# Tuning a minibinder against a bacterial ABM domain

Target sequence: MAYVLAVNWTAKEGHEAEIHEILRILGDASRQEPGVITYTTHVDPDNPREFFIYEKYHDVGGLEAHQETAHFKQYVLEKAIPLLKARVRRTFVDF

Starting binder sequence: NKEKLRKKFESVVKSFLKEGKKDPKSLKRLGKRAFEFLNESDDEDLQMAADKLMAAIVKVEKDPESFSEMLEQMLKILANS

A model of the two together, with the target as the first chain:
């Protein structure tokens, strides 16, 4: 059963361009993971600090593997978290 | 079961602050617990605390005192939510 995350990132003011680039790199790397079915990044056209990521994994093991990758640690934990005002996640499963 | 998960997170953080020691094995266990909270909770404050905790684990090798201060700030966020 596929494991789905809906993730909203809000960049701190003045950091939206750096967050956009982080998400581009993170998305490219994440789509190459065998446990990832879908990883798409979006920006709100009217609110450039607001980003949405749709993440779909084969199962919860795919999500766990994603969180152990070097690119997750580097681009989410080291680079993005200090530049984000908020990162909010909701979890779903396919039916 | 958000309250149960929140209390477990608080307990883990408080135990770490009480022990006052940060070694790689303890940090890895703390990181794994933080990922559990992140993946099981829709509470925004707990997710933010978990994000900050995980980020701090990556940096702790160079600045252990900063890690303790950051954990104390996370406990304040949880207490106010």
């Amino acid at each position: 059963m596929a494991y789905v995350l809906a993730v909203n990132w809000t960049a701190k003011e003045g950091h939206e361009a750096e967050i956009h680039e982080i998400l581009r790199i993170l998305g490219d790397a994440s789509r190459q993971e065998p446990g990832v079915i879908t990883y798409t990044t979006h920006v709100d056209p009217d609110n450039p600090r607001e980003f949405f990521i749709y993440e779909k994994y084969h199962d919860v093991g795919g999500l766990e593997a994603h969180q152990e990758t070097a690119h997750f640690k580097q681009y989410v934990l080291e680079k993005a978290i200090p530049l984000l005002k908020a990162r909010v996640r909701r979890t779903f499963v396919d039916f | 079961n958000k309250e149960k998960l929140r209390k477990k997170f608080e307990s883990v953080v408080k135990s770490f602050l009480k022990e006052g020691k940060k070694d790689p094995k303890s940090l890895k266990r703390l990181g794994k617990r933080a990922f559990e909270f992140l993946n099981e909770s829709d509470d925004e404050d707990l997710q933010m605390a978990a994000d900050k905790l995980m980020a701090a684990i990556v940096k702790v090798e160079k600045d252990p005192e900063s890690f303790s201060e950051m954990l104390e700030q996370m406990l304040k966020i949880l207490a106010n939510s």

The target was a bacterial ABM domain-containing protein, and the site spanned helices bearing Gln67, Leu77, Glu78 and Ile81 and a strand bearing Arg87, Val88 and Arg89. The 81-residue binder met it mainly through its third helix. Every structure and binding effect here was computed, and none was measured in a laboratory.

Each trial made replacements in the best binder so far, which we call the parent.

## 1. Positions 44, 47 and 54

For binding, replacing glutamate 44 with glycine, glutamine 47 with isoleucine and methionine 54 with alanine was predicted to be highly detrimental. In the parent, Glu44 lay against target Val88, Gln47 hydrogen-bonded to the backbone of target Arg89, and Met54 touched target Leu77. The variant had no reliable pose. Isoleucine cannot make a side-chain hydrogen bond, and the other replacements removed bulk, so each may have contributed.

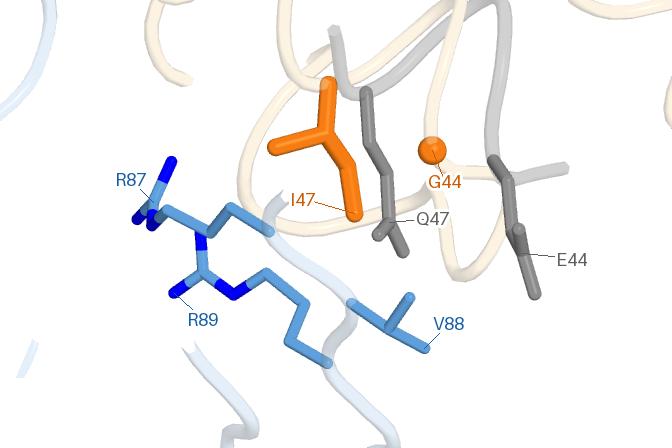
Glutamine 47 to isoleucine and glutamate 44 to glycine near target Arg87, Val88 and Arg89, with old side chains gray, new ones orange and target residues blue. These views use one predicted model apiece and draw its polar contacts as dashes; the description keeps to bonds found in a majority of the models.

## 2. Positions 35, 42 and 51

Modeling suggested that, upon changing phenylalanine 35 to tyrosine, aspartate 42 to methionine and aspartate 51 to serine, the binder lost affinity. Phe35 had rested on target Gln67, while Asp42 only grazed target Arg90. Asp51 had formed salt bridges with target Arg87 and Arg89, which uncharged serine could not preserve. That was a plausible cause, although the variant's placement was uncertain.

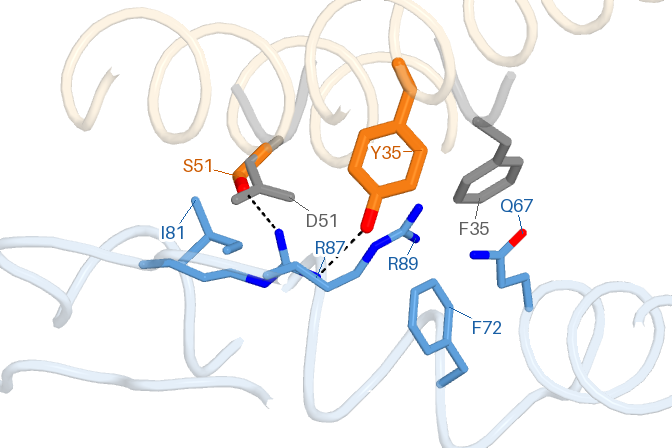
Aspartate 51 to serine and phenylalanine 35 to tyrosine, with target Gln67, Arg87 and Arg89.

## 3. Positions 41 and 44

Benchmarked against the parent, the variant taking serine 41 to aspartate and glutamate 44 to leucine ranked far lower for predicted binding. Ser41, in a loop, had no lasting target contact. Leucine might seem a natural neighbor for target Val88, but no dependable pose emerged, and the contacts left the loss unexplained.

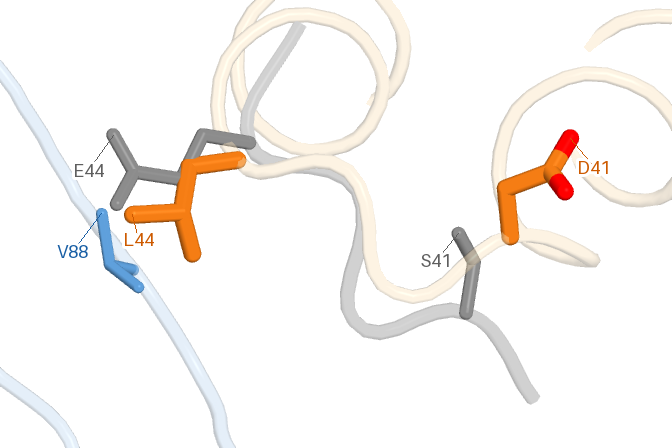
Glutamate 44 to leucine and serine 41 to aspartate, with target Val88.

## 4. Positions 47 and 55

When we changed glutamine 47 to asparagine and alanine 55 to tryptophan, predicted binding declined. The complex could not be modeled with confidence. Asparagine kept the amide but perhaps fell short of the target's Arg89 backbone, while tryptophan may have been too large where Ala55 had met target Leu77.

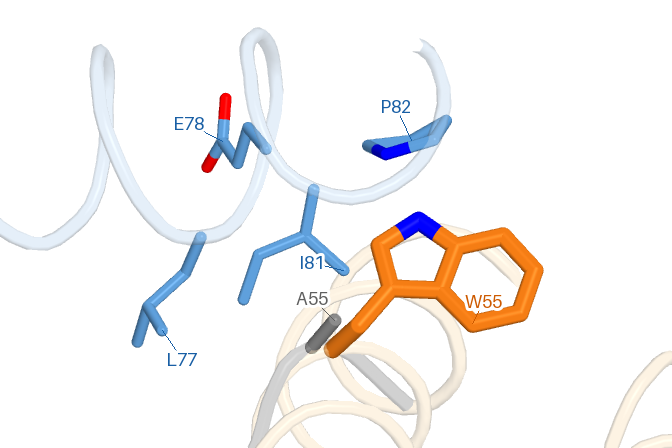
Alanine 55 to tryptophan, with target Leu77, Glu78 and Ile81.

## 5. Positions 22 and 48

The model suggested that changing lysine 22 to threonine and methionine 48 to phenylalanine left affinity much higher than before. Neither original residue had held a steady target contact, nor did Thr22. Phe48, however, settled against target Leu84, Lys85, Ala86 and Arg87, where a loop runs into the strand. Its broad, rigid ring probably drove the gain by covering unused surface.

Binder Phe35 also reached target Glu64, while Asp51 lost its salt bridge to target Arg89. This variant became the parent.

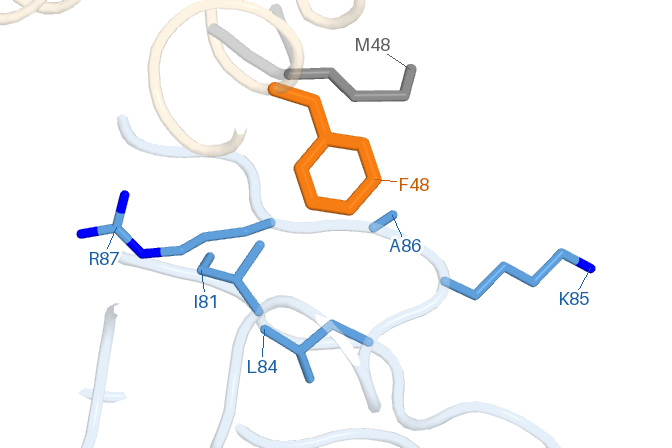
Methionine 48 to phenylalanine, with target Leu84, Lys85, Ala86 and Arg87.

## 6. Positions 47 and 54

Against the target, the form taking glutamine 47 to glutamate and methionine 54 to histidine was predicted to perform far worse than the parent. No convincing pose was found. Glutamate lacks the amide hydrogens that Gln47 could offer the target's Arg89 backbone, and histidine was probably a poorer partner than methionine for the nonpolar target Leu77.

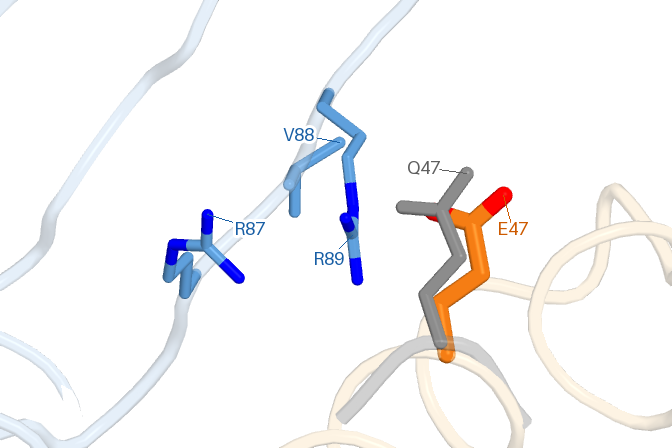
Glutamine 47 to glutamate, with target Arg87, Val88 and Arg89.

## 7. Positions 35, 44 and 54

Changing phenylalanine 35 to isoleucine, glutamate 44 to proline and methionine 54 to alanine was strongly detrimental to computed binding. The original residues had touched target Glu64 and Gln67, Val88, and Leu77, respectively. Altering these separate patches together may have removed too much support, but without a trustworthy pose we could not assign the cause.

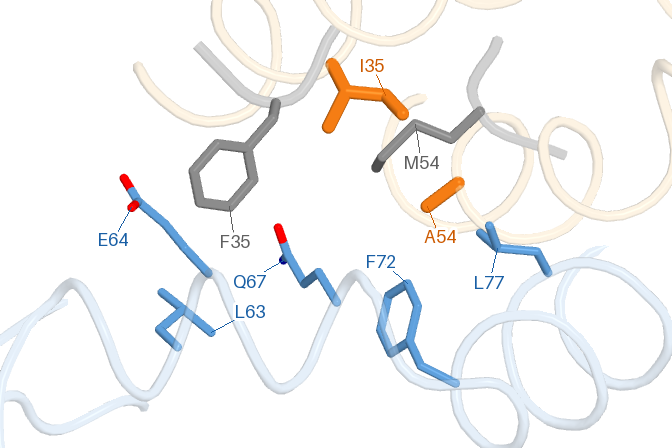
Phenylalanine 35 to isoleucine and methionine 54 to alanine, overlaid on the parent's pose near target Glu64, Gln67 and Leu77.

## 8. Positions 38, 52 and 55

Upon changing leucine 38 to phenylalanine, lysine 52 to arginine and alanine 55 to glycine, the binder lost much of its modeled affinity. Leu38 had leaned on target Arg89, Lys52 had brushed target Ile81, and Ala55 had fitted against target Leu77 and Ile81. The new pose was unresolved. Glycine removed a methyl group and tends to loosen helices, while the ring at 38 may have crowded the target's arginine.

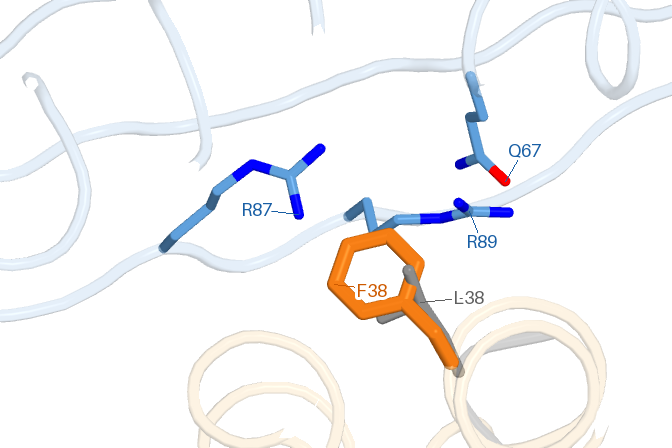
Leucine 38 to phenylalanine, overlaid on the parent's pose near target Gln67, Arg87 and Arg89.

## 9. Positions 38 and 44

Compared with the parent, the variant taking leucine 38 to tyrosine and glutamate 44 to leucine ranked far lower in predicted binding. Both positions had contacted the target strand, at Arg89 and Val88, and the variant found no secure placement. An aromatic at 38 and leucine at 44 had each accompanied an earlier loss, leaving both under suspicion.

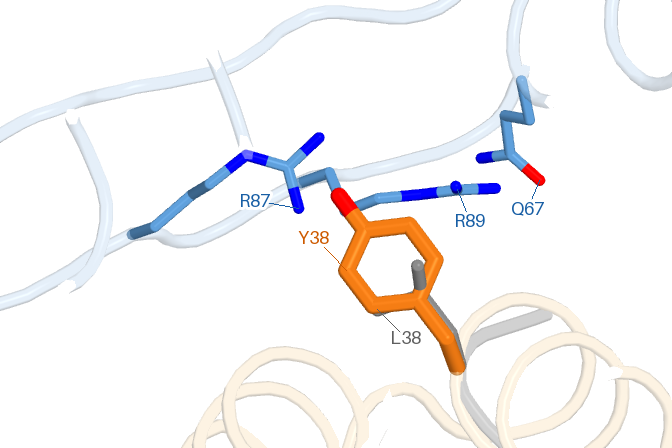
Leucine 38 to tyrosine, overlaid on the parent's pose near target Gln67, Arg87 and Arg89.

## 10. Positions 39 and 54

When we changed asparagine 39 to isoleucine and methionine 54 to tyrosine, predicted binding fell sharply. Asn39 had hydrogen-bonded to target Arg89, whereas Ile39 touched target Tyr3. Tyr54 kept the contact with target Leu77, added Gln67 and Phe72, and hydrogen-bonded to Glu68 and the Gln67 backbone.

Meanwhile, binder Ala55 left target Ile81. The new contacts apparently did not repay what was lost, perhaps because the large ring shifted the helix.

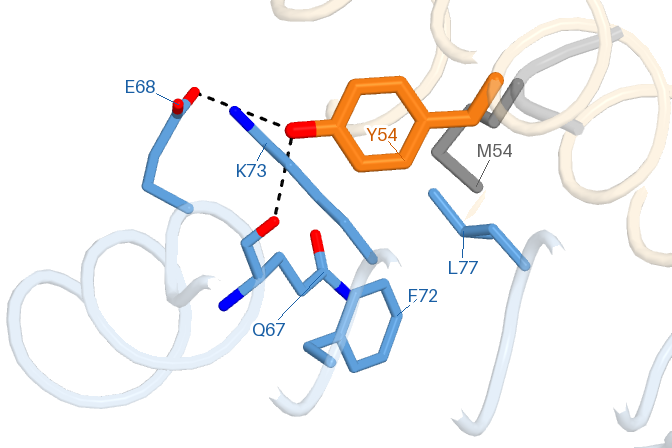
Methionine 54 to tyrosine, with target Gln67, Glu68, Phe72 and Leu77.

## 11. Positions 39, 47 and 48

The model suggested that changing asparagine 39 to leucine, glutamine 47 to glycine and phenylalanine 48 to histidine left affinity far lower. Leucine and glycine could not reproduce the side-chain hydrogen bonds to target Arg89, and histidine offered a smaller, more polar ring to target Leu84 through Arg87. With the pose in doubt, any of these could have mattered.

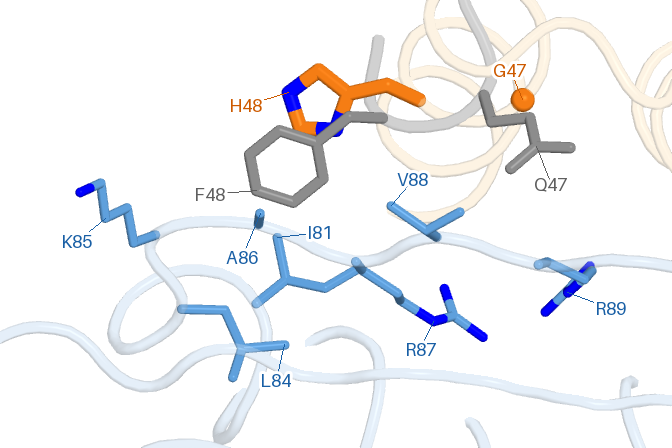
Phenylalanine 48 to histidine and glutamine 47 to glycine, with target Leu84 through Arg89.

## 12. Positions 35, 38 and 52

The form with phenylalanine 35, leucine 38 and lysine 52 each changed to glutamine was predicted to perform better than the parent. Gln35 kept contact with target Gln67 but released Glu64. Gln38 only skimmed target Arg87 and Arg89, and Gln52, like the lysine, scarcely met target Ile81.

Binder Asn39 gained a hydrogen bond to target Gln67. Amides may have suited this polar edge better than hydrophobic groups, though no single replacement could take the credit. We carried all three forward.

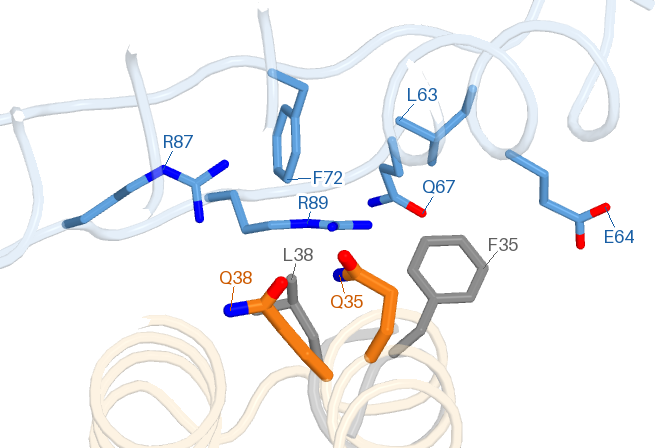
Phenylalanine 35 to glutamine and leucine 38 to glutamine, with target Gln67, Arg87 and Arg89.

## 13. Positions 35, 55 and 61

For predicted binding, changing glutamine 35 to glutamate, alanine 55 to aspartate and glutamate 61 to proline was very damaging. No credible pose remained. Glu35 added charge where the binder had met target Gln67, and Asp55 would have pressed a carboxylate against nonpolar target Leu77 and Ile81. Proline gave up the salt bridge from Glu61 to target Lys73 and may have distorted the helix.

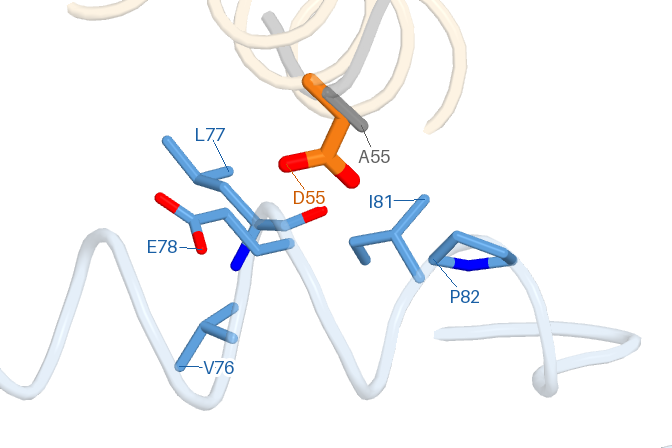
Alanine 55 to aspartate, overlaid on the parent's pose near target Leu77, Glu78 and Ile81.

## 14. Positions 47, 48 and 58

Modeling suggested that, upon changing glutamine 47 to phenylalanine, phenylalanine 48 to glutamine and valine 58 to alanine, the binder lost a great deal of affinity. Its position became uncertain. The swap probably mismatched both sites, taking the amide from target Arg89 and the ring from target Leu84 through Arg87. Alanine also offered less than Val58 to target Lys73, Leu77 and Glu78.

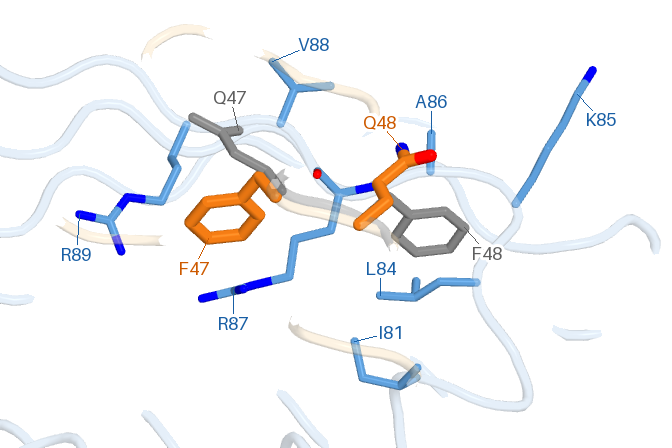
Glutamine 47 to phenylalanine and phenylalanine 48 to glutamine, overlaid on the parent's pose near target Leu84 through Arg89.

## 15. Positions 31, 59 and 71

Set against the parent, the variant taking glycine 31 to arginine, lysine 59 to methionine and leucine 71 to alanine ranked higher for predicted binding. The contacts did not explain this. None of these positions had engaged the target steadily, and only Arg31 now approached it, near the similarly charged Lys73. Binder Ala55 even lost touch with target Leu77. Removing a glycine may have steadied the second helix. This variant became the parent.

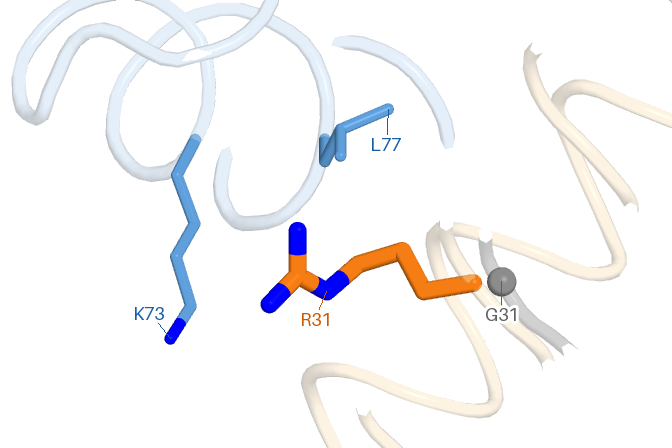
Glycine 31 to arginine, with target Lys73 and Leu77.

## 16. Positions 3 and 54

When we changed glutamate 3 to lysine and methionine 54 to alanine, computed binding declined. Position 3 stayed off the interface, and Ala54 still touched target Leu77. Binder Arg31 and Lys32 gained salt bridges to target Glu68, and Ala55 regained target Leu77.

However, hydrogen bonds from binder Gln38 to target Arg89 and from Asn39 to target Gln67 disappeared, as did Val58's contact with target Lys73. The shorter side chain at 54 may have let the binder tilt.

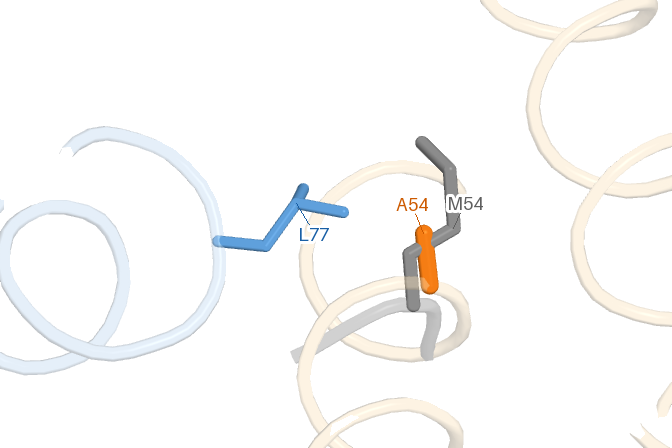
Methionine 54 to alanine, with target Leu77.

## 17. Positions 10, 44 and 63

The model suggested that changing glutamate 10 to threonine, glutamate 44 to proline and aspartate 63 to histidine left affinity about where it was. Positions 10 and 63 made no steady contact before or after. Pro44 still lay against target Val88, although binder Gln38 lost its hydrogen bond to target Arg89.

Proline often fits near the start of a helix, and this result argued against it as the sole culprit in trial 7. We kept the parent.

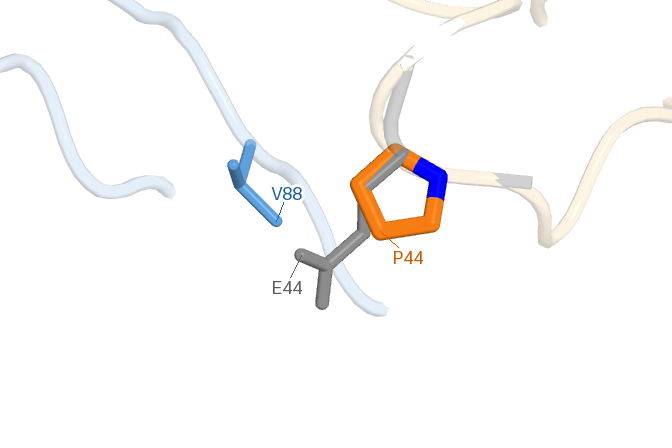
Glutamate 44 to proline, with target Val88.

## 18. Positions 4, 38 and 62

The form taking lysine 4 to glutamate, glutamine 38 to leucine and lysine 62 to valine was predicted to perform far worse than the parent. Position 4 remained out of contact. Leu38 touched target Arg89 without the hydrogen bond, and Val62 lost both the packing and the salt bridge that lysine had made with target Glu78.

Binder Val58 and Glu61 also let go of target Lys73. New contacts from binder Arg31 to target Glu68 and from Ala55 to target Leu77 evidently did not compensate.

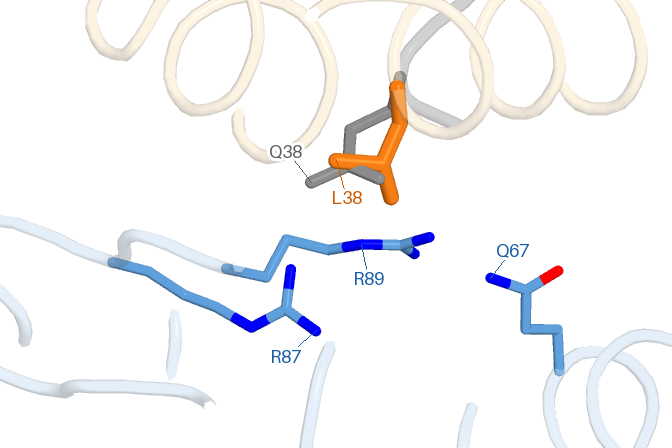
Glutamine 38 to leucine, with target Gln67, Arg87 and Arg89.

## 19. Positions 48, 55 and 62

For binding, changing phenylalanine 48 to alanine, alanine 55 to glycine and lysine 62 to glutamate was predicted to be severely detrimental. The variant had no well-defined pose. It lacked the ring that had covered target Leu84 through Arg87 and the methyl against target Ile81, and the reversed charge at 62 probably repelled target Glu78.

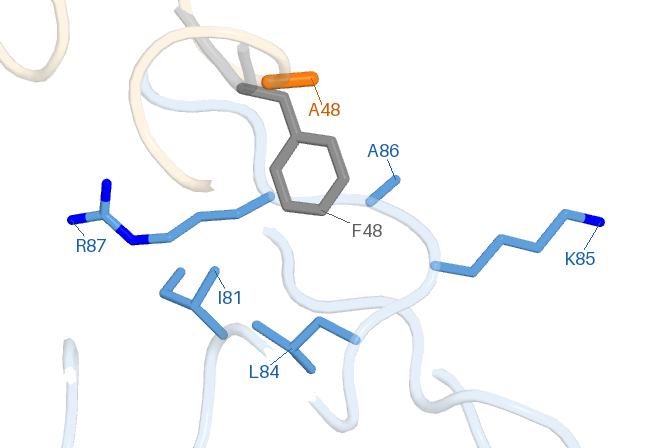
Phenylalanine 48 to alanine, overlaid on the parent's pose near target Leu84 through Arg87.

## What the target favored

The best design came from trial 15 and also carried the replacements of trials 5 and 12. It was predicted to bind far better than the start, with a confidently modeled interface.

Final binder sequence: NKEKLRKKFESVVKSFLKEGKTDPKSLKRLRKRAQEFQNESDDEDLQFAADQLMAAIVMVEKDPESFSEMAEQMLKILANS

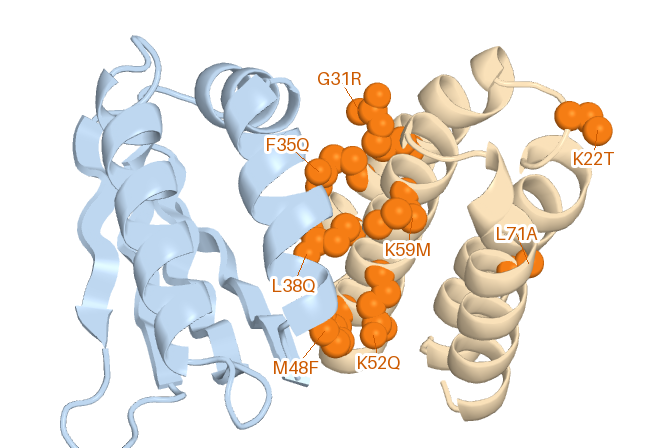
The final complex, with the target pale blue, the binder pale orange and side chains that differ from the start as orange spheres.

Since replacements always came in groups, preferences at single positions remained inferences. The predictions favored an interface carried by the binder's third helix, with phenylalanine at 48 over target Leu84 through Arg87, glutamine at 47 for the Arg89 backbone, and aspartate at 51 for Arg87. Nonpolar Met54, Ala55 and Val58 suited the patch around target Leu77 and Ile81, while Glu61 and Lys62 complemented target Lys73 and Glu78. On the binder's second helix, amides at 35, 38 and 39 suited target Gln67 and Arg89.

Binder position 44 accepted glutamate or proline beside target Val88. The predictions discouraged aromatics at 38, smaller or polar residues at 48, replacing Gln47 or Met54, putting glycine, bulk or charge at 55, and breaking the charge pairs at 51, 61 and 62.